Mutating a helical minibinder against a CopG family protein

The target was a ribbon-helix-helix protein of the CopG family from Thermoprotei, possibly just one domain of it: MVRARKTLGIDREIVEKIKIISKNRGMSVAEYIRRLLNSAILLEESGLFAPKILDDARYEYILSSFRFILFPQDLLINKDFSKEDYVRVREYGEKIGRTFHEMLIDAQPFIEKLGESAGILIKRSSDLVVMKTNDFRRIIAEMIAGVARGNGYKISETEQIITIDLNKKSSSY

The starting design was a 64-residue minibinder: DEELLDYFKEYVEEWLKKYGFYDEEKVEKIVEKAEEYAKDKGVSLAEAIVYFMELLEKYFRRRR

Predicted starting complex, target first:
């Protein structure tokens, strides 16, 4: 069966990166592109925006190594957590943030997604503001604080909020 | 607390502009209502703000 082909213009810089990637995967440029686009088309046919899914997948792959699972927030509404739980969660978040840092991955998109999903984060141009609540979402705030600190961000806190300074990120840990 | 109210005001402004309902008077009223909620329910301002952020999310969710 003969396949129809069309030529597409792609930025030279992107093509050069794809050549290196394809070689490192042991396949031709054409085969790599075919597999990538076919996968993206399947996502789009399911009503999903493929670029967004790829962005998210990078973080999900890392989180699977930390044994994260998807869990409905509604099942936690009445769960009480202790101060010891808050400390433990923050320490765990710091380990995750350090892992991102060592992999040269900026944790800001992950922090934003987590905080927005829990409904406790305000994004501003120079910082992120995370509300400390008295319900289960406080655990999420503590996780975010840990991840931010572990990733090298400067944080400051009051009794009611955690503020993450987006302009002050340490390169060393 | 005054800084936190300013942060929430910015959030509300961006939210209303995103959905085409921006009106400075509406922003001020929403912020005032969150402050009143905190006092009436005896909860922290941060807790009241989270509640109102959830209400905004629910109200505008179907406009995406």
């Amino acid at each position: 069966m003969v396949r129809a082909r069309k030529t597409l213009g792609i930025d030279r810089e992107i093509v050069e990166k794809i050549k290196i990637i394809s070689k490192n995967r042991g396949m031709s440029v054409a085969e790599y592109i075919r597999r990538l686009l076919n996968s993206a088309i399947l996502l789009e046919e399911s009503g999903l925006f493929a670029p967004k899914i790829l962005d998210d997948a990078r973080y999900e792959y890392i989180l699977s190594s930390f044994r994260f699972i998807l869990f409905p927030q509604d099942l936690l509404i009445n769960k009480d957590f202790s101060k010891e739980d808050y400390v433990r969660v923050r320490e765990y978040g710091e380990k995750i943030g350090r892992t991102f840092h060592e992999m040269l991955i900026d944790a800001q998109p992950f922090i934003e997604k987590l905080g927005e999903s829990a409904g406790i984060l305000i994004k501003r141009s120079s910082d992120l503001v995370v509300m400390k609540t008295n319900d289960f979402r406080r655990i999420i705030a503590e996780m975010i604080a840990g991840v931010a600190r572990g990733n090298g961000y400067k944080i400051s806190e009051t009794e009611q909020i955690i503020t993450i300074d987006l302009n002050k990120k340490s390169s060393s840990y | 607390d005054e800084e936190l109210l300013d942060y929430f005001k910015e959030y509300v402004e961006e939210w209303l502009k995103k959905y085409g309902f921006y009106d400075e008077e509406k922003v001020e009223k929403i912020v005032e209502k969150a402050e009143e909620y905190a006092k009436d329910k005896g909860v922290s301002l941060a807790e009241a703000i989270v509640y109102f952020m959830e209400l905004l999310e629910k109200y505008f969710r179907r406009r995406r």

The site consisted mostly of target strands and loops. The strands presented Ile122, Val129, Met131 and Ile161, and the neighbouring loops supplied Ile120, Arg124, Thr133, Asn134 and Gln160. The binder met this surface mainly with helices 1 and 3. Below, residues numbered above 100 always belong to the target, and the rest to the binder.

All structures and outcomes here came from computation, not experiment. Each mutant was made from, and compared with, the best design up to that point, which I call the parent.

1. Once Tyr7→His/Phe8→Leu was in the sequence, predicted affinity was far lower, and no reliable bound arrangement emerged. Tyr7, in helix 1, had lain against target Arg124, Val129 and Ile161, while Phe8 only grazed Ile122. The smaller, more polar histidine may have covered that patch poorly, though losing Phe8 could also have disturbed the binder's own packing.

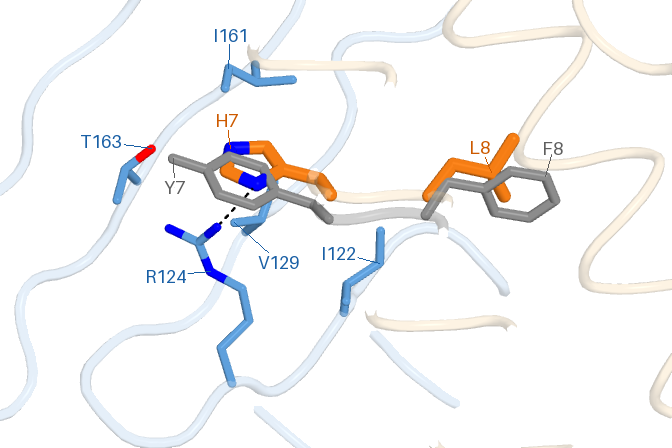
Tyr7→His/Phe8→Leu near target Ile122, Arg124, Val129 and Ile161, with old side chains in gray, new ones in orange and target residues in blue. Each close-up shows one of several predicted models, with close polar atoms joined by dashes; the text goes by what most predictions agree on, which may be fewer bonds.

2. For Tyr7→Leu/Glu10→Asp, the predicted binding outlook was neutral, and the parent stayed. Leu7 kept target Arg124 and Val129 and traded Ile161 for Ile122. The shorter Asp10 lost the salt bridge that Glu10 had made with Arg124, and binder Ile49 and Met53 came away from Met131. Leucine's hydrophobic packing may have compensated, but the contacts left it unclear why these losses cost so little.

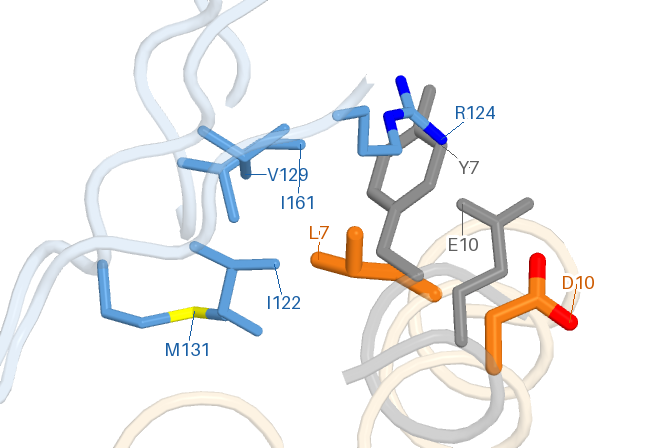
Tyr7→Leu/Glu10→Asp with target Ile122, Arg124, Val129, Met131 and Ile161.

3. The Tyr11→Thr/Ala46→Asn mutant showed much poorer predicted binding and could not be placed on the target with confidence. Tyr11 had rested on target Ile122. Ala46, in helix 3, had sat against Met131 and Gln160, with a backbone hydrogen bond to the latter. Threonine probably lacked tyrosine's reach, and asparagine may have crowded a close approach. Either could have been responsible.

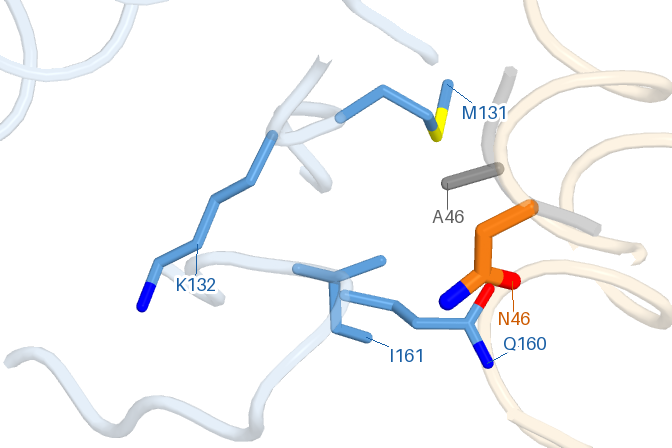
Ala46→Asn, superimposed on the parent's pose, with target Met131, Lys132, Gln160 and Ile161.

4. I'd call Asp6→Lys/Glu47→Asp/Lys58→Arg a predicted winner for binding, and it became the parent. Asp47, in helix 3, kept the hydrogen bonds Glu47 had made to target Asn134, including the one to its backbone, but stopped packing against Thr133. A shorter side chain has less freedom to lose on binding, which might have helped. Lys6 brought a positive charge near Arg124, normally unfavorable, and position 58 made no lasting contact before or after. The contacts did not clearly account for the gain.

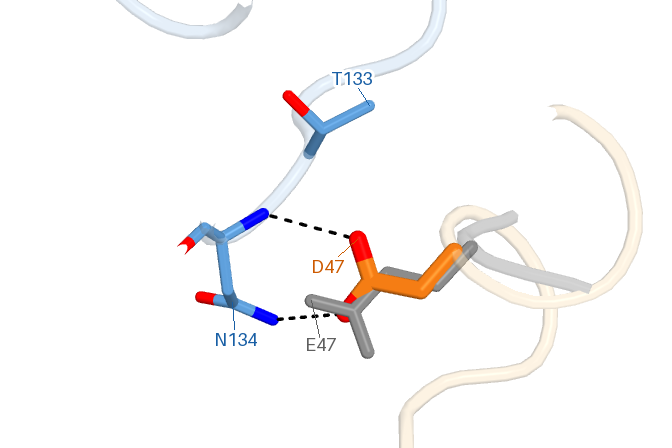
Glu47→Asp beside target Thr133 and Asn134.

5. With Glu3→Leu/Met53→Lys in the sequence, predicted affinity was about the same, so neither mutation was kept. Lys53, in helix 3, lay on target Ile122 as methionine had, and added a hydrogen bond to the Leu121 backbone. Lysine can do both because its amine sits at the end of a hydrocarbon stem. Leu3 just brushed Ile161, where Glu3 had held no contact. Binder Ser44 gained a hydrogen bond to Asn134, while Asp47 lost its packing there.

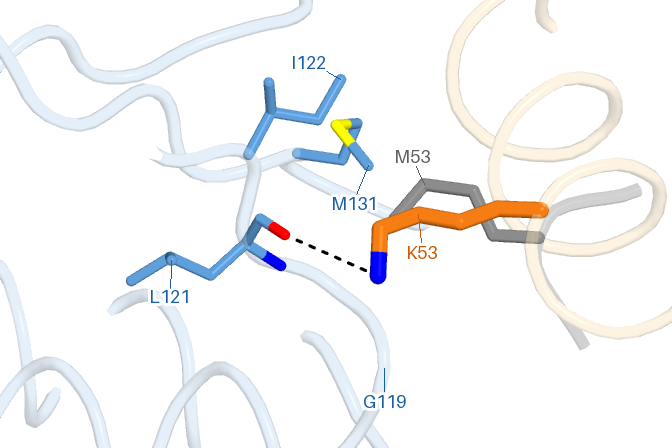
Met53→Lys with target Gly119, Leu121, Ile122 and Met131.

6. The computed binding outlook for Glu14→Arg/Trp15→Glu was positive, and both mutations were carried forward. Glu14, in helix 1, had hardly reached target Lys123, whereas Arg14 hydrogen-bonded to its backbone. Arginine is long and can donate to a backbone carbonyl, which glutamate cannot. That was the likeliest explanation, although position 15, out of contact as either residue, could have contributed through the fold.

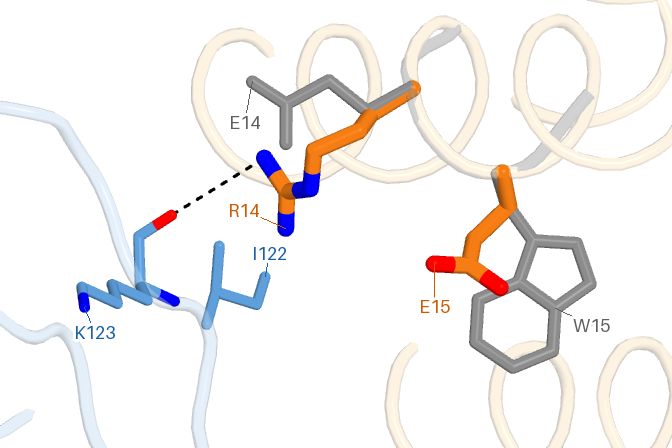
Glu14→Arg/Trp15→Glu near target Ile122 and Lys123.

7. The Asp1→Tyr/Met53→Asn mutant showed far poorer modelled binding, with no dependable pose. The N-terminal Asp1 had been only lightly in touch with target Gln160, but Met53 had packed against Ile122 and Met131. Since lysine had been tolerated at 53, I suspect asparagine was too short and had too little hydrocarbon to cover Ile122. The bulky Tyr1 could not be ruled out.

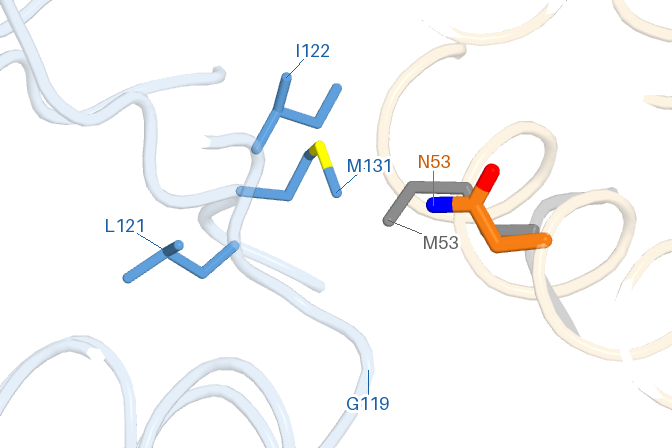
Met53→Asn with target Gly119, Leu121, Ile122 and Met131.

8. I'd call Leu4→Asn/Tyr11→Leu/Glu54→Gln a heavy loser for predicted binding, and its position on the target was uncertain. In the parent, Leu4 had packed on target Gln160 and Ile161, Tyr11 had covered Ile122, and Glu54 had formed a salt bridge with Arg137. The mutations made a hydrophobic contact polar, removed an aromatic ring and neutralized a paired charge all at once, so none could be singled out.

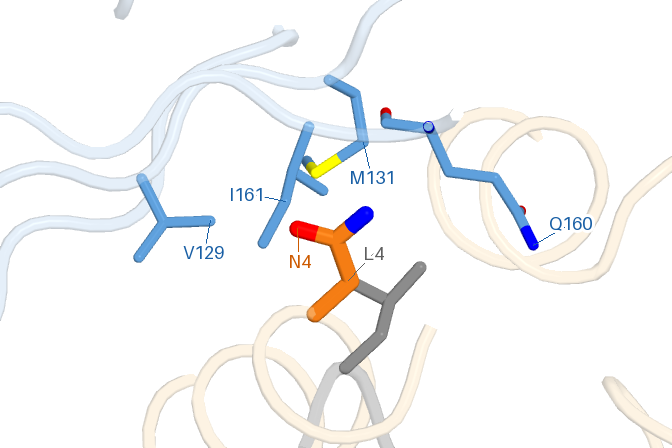
Leu4→Asn, overlaid on the parent's pose, with target Val129, Met131, Gln160 and Ile161.

9. Once Glu10→Ala/Asp47→Pro went in, expected affinity fell sharply and no convincing complex was found. Alanine could not replace the Glu10 salt bridge to target Arg124, but mutant 2 had lost that bridge at little net cost. That made Pro47 my stronger suspect. It removed the carboxylate that had bonded to Asn134, and having no backbone NH, it may also have altered the start of helix 3.

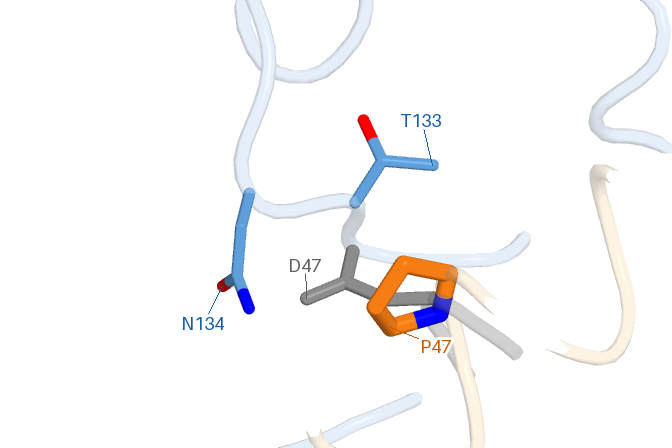
Asp47→Pro next to target Thr133 and Asn134.

10. Tyr7→Ala/Val50→Leu had a strongly negative predicted binding outlook, without a well-defined pose. Alanine removed nearly all of the side chain that had covered target Arg124, Val129 and Ile161. Val50, in helix 3, had nestled among Ile120, Met131 and Thr133, where the longer leucine might not have fitted. A gap at one position and crowding at the other were both plausible.

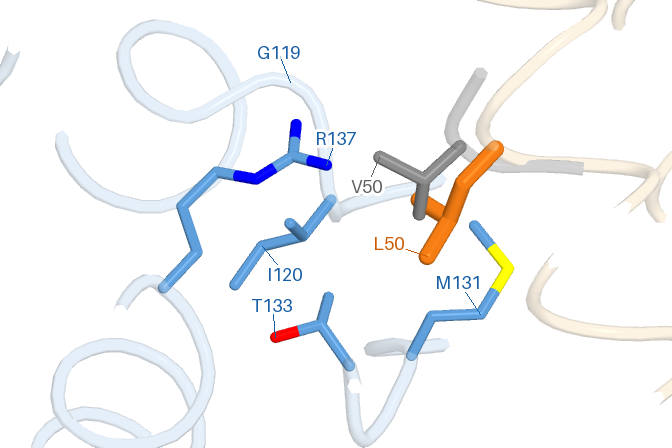
Val50→Leu among target Gly119, Ile120, Met131, Thr133 and Arg137.

11. The Phe52→Glu/Met53→Lys/Phe60→Leu mutant showed better predicted binding and took over as parent. Lys53 gave up methionine's contact with target Met131, stayed on Ile122 and again bonded to the Leu121 backbone. Binder Ser44 picked up a hydrogen bond to Asn134, and Asp47 packed against Thr133, though it also came near the like-charged Asp135. Positions 52 and 60 had no steady contact before or after. Because Lys53 had been part of a neutral result in mutant 5, I could not credit it alone, and the phenylalanine replacements may have acted indirectly.

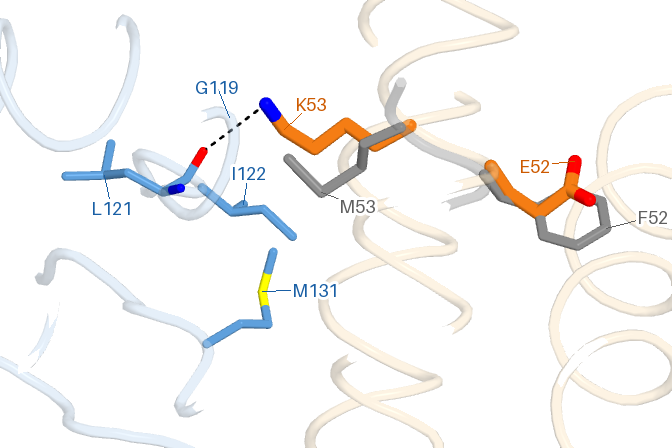
Met53→Lys/Phe52→Glu near target Gly119, Leu121, Ile122 and Met131.

12. I'd call Tyr7→Phe/Ala46→Leu/Asp47→Glu a big loser for computed binding, with no trustworthy placement. Phenylalanine kept the ring that had lain on target Arg124, Val129 and Ile161, and Glu47 had already bonded to Asn134 in the starting design. That left Leu46 as the likeliest cause, though it was not tested alone. Its bulk could have pushed helix 3 off Met131 and broken the backbone hydrogen bond to Gln160.

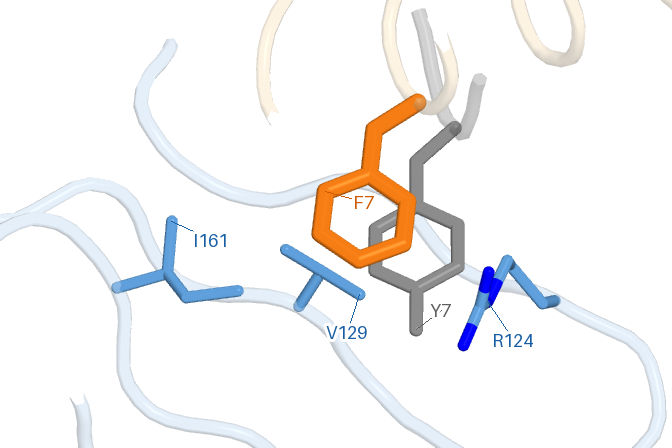
Tyr7→Phe with target Arg124, Val129 and Ile161.

13. After Leu4→Tyr/Phe8→Ile, predicted affinity was much lower and the binding mode was unresolved. Leu4 had fitted against target Met131 and Ile161, and a rigid tyrosine ring may have been too large there. Phe8 had only skimmed Ile122, but both mutants that replaced it fared badly, so a role in supporting the binder's fold remained possible.

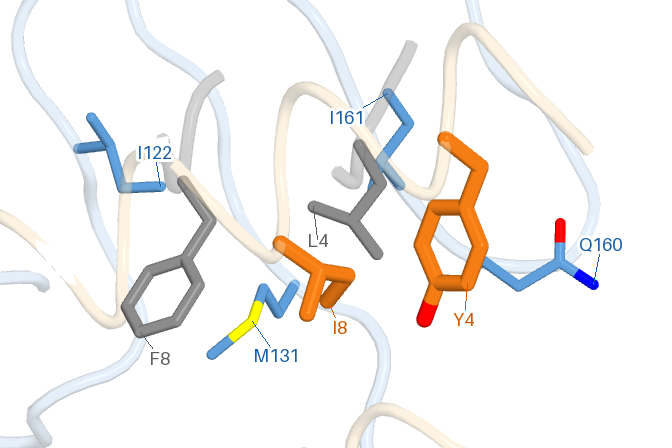
Leu4→Tyr/Phe8→Ile near target Ile122, Met131, Gln160 and Ile161.

14. For Ile49→Val/Arg64→Ser, the modelled binding outlook was positive, and this became the parent. Val49, in helix 3, packed on target Met131 just as isoleucine had, with one carbon fewer. The C-terminal residue 64 stayed out of steady contact, and binder Val50 lost a contact with Arg137. Valine may have allowed a closer fit, but the contacts did not explain the improvement.

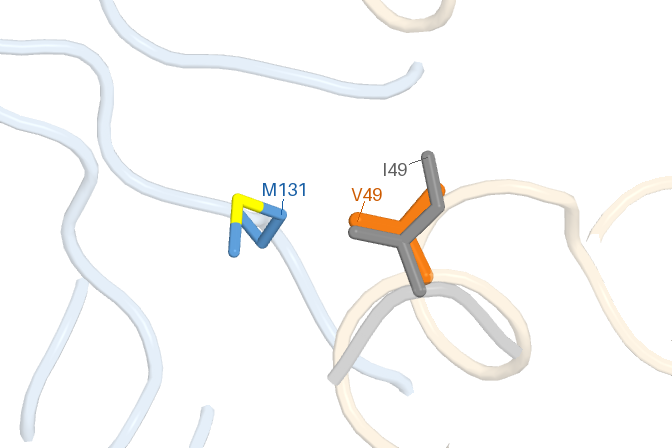
Ile49→Val against target Met131.

15. The Glu10→Asn/Ala46→Leu/Asp47→Val mutant showed far weaker predicted binding, and no credible pose was obtained. Asn10 lacked the charge that had paired with target Arg124, and the Val47 side chain could not hydrogen-bond to Asn134. Leu46 again added bulk where alanine had sat against Met131 and Gln160. Every enlargement of Ala46 had now accompanied a large loss, though always alongside other mutations.

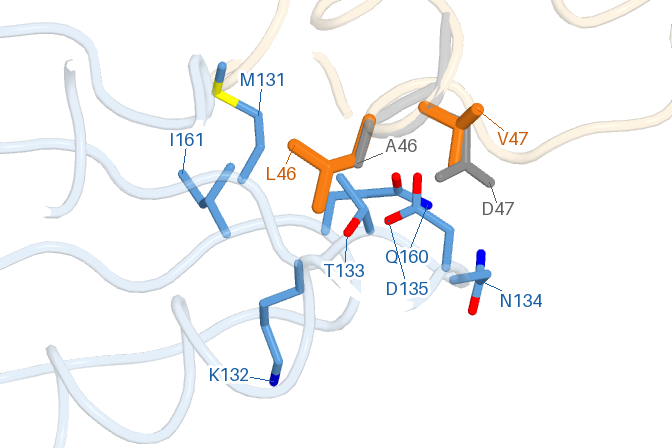
Asp47→Val/Ala46→Leu, placed on the parent's pose, with target Met131, Thr133, Asn134, Asp135 and Gln160.

16. I'd call Leu4→Arg/Lys6→Glu a major loser for predicted binding. Arg4 held no steady contact where leucine had packed on target Met131 and Ile161, and new contacts from binder Tyr7 to Ile122 and Met131 did not make up for it. Glu6 removed the like charge near Arg124 without forming a salt bridge. Since the starting design had tolerated an acid at 6, the probable cause was swapping a hydrophobic anchor at 4 for a charge.

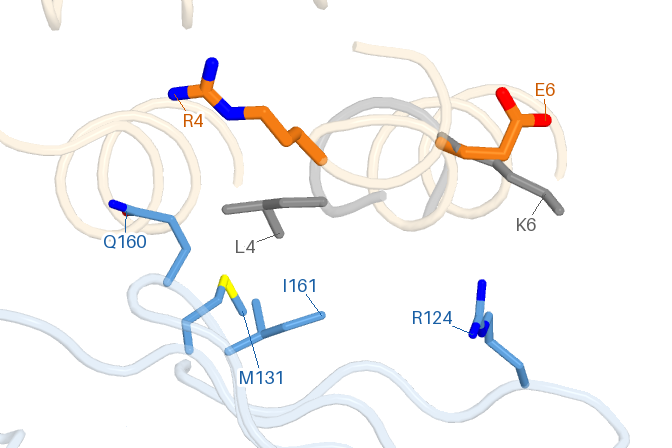
Leu4→Arg/Lys6→Glu with target Arg124, Met131, Gln160 and Ile161.

17. Once Asp1→Glu/Tyr7→Leu/Arg14→Gln was in the sequence, predicted affinity was lower, and the parent was retained. Glu1 lost aspartate's hydrogen bond to target Thr158 and only grazed Gln160. Leu7 kept Arg124 and Val129 but not Ile161, and Gln14 lost the bond to the Lys123 backbone. Binder Leu4 gained packing on Gln160, and Lys6 was no longer near Arg124. As Leu7 had been tolerated in mutant 2, the lost hydrogen bonds may have mattered more, although this time leucine gained no Ile122 contact in exchange.

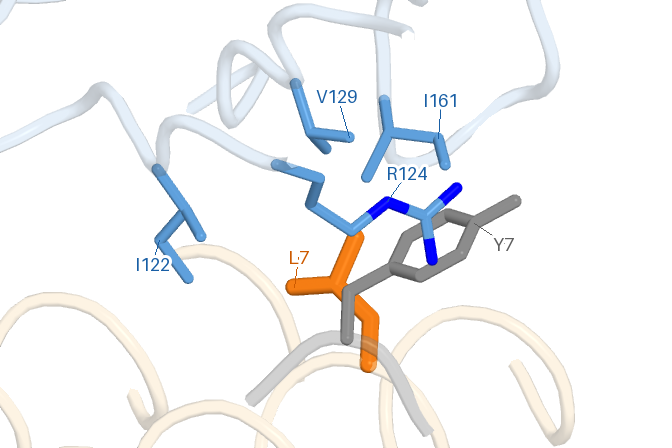
Tyr7→Leu with target Ile122, Arg124, Val129 and Ile161.

The best design overall was mutant 14, which combined the mutations from 4, 6, 11 and 14. It had a confidently modelled interface and was predicted to bind far better than the start: DEELLKYFKEYVERELKKYGFYDEEKVEKIVEKAEEYAKDKGVSLADAVVYEKELLERYLRRRS

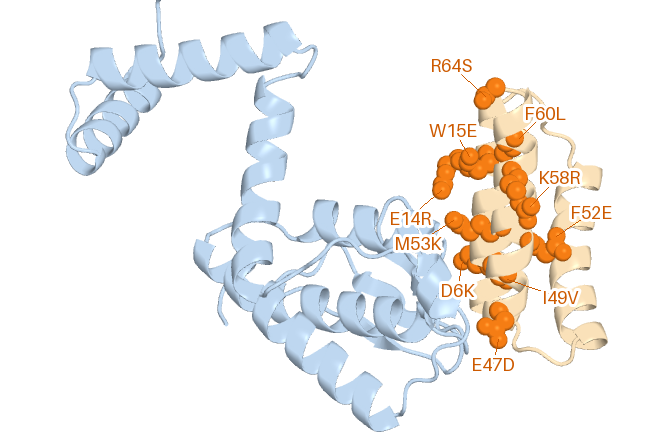
The final complex, with the target in pale blue, the binder in pale orange and side chains that differ from the start as orange spheres.

As for what this target wants, the predictions favored close-fitting hydrophobic cover of its strands. On helix 1 that meant leucine at 4 against Met131 and Ile161, a large side chain at 7 over Arg124 and Val129 (tyrosine, with leucine sometimes tolerated), and tyrosine at 11 on Ile122. On helix 3 it meant alanine at 46, letting the backbone at 45 and 46 bond to Gln160, and valines at 49 and 50 against Met131. Position 53 suited a long side chain, lysine or methionine, lying on Ile122.

Around that core, the predictions favored polar partners for the target's loops and exposed backbone: Asp1 for Thr158, Arg14 for the Lys123 backbone, and Ser44 and Asp47 for Asn134. Glu10 paired with Arg124 but appeared less essential. The changes to avoid were bulk at 46 or 50, polar or aromatic residues at 4, small side chains at 7, 11 or 53, replacing Phe8, and losing the carboxylate at 47. Every mutant carried several mutations, so these single-position preferences are inferences.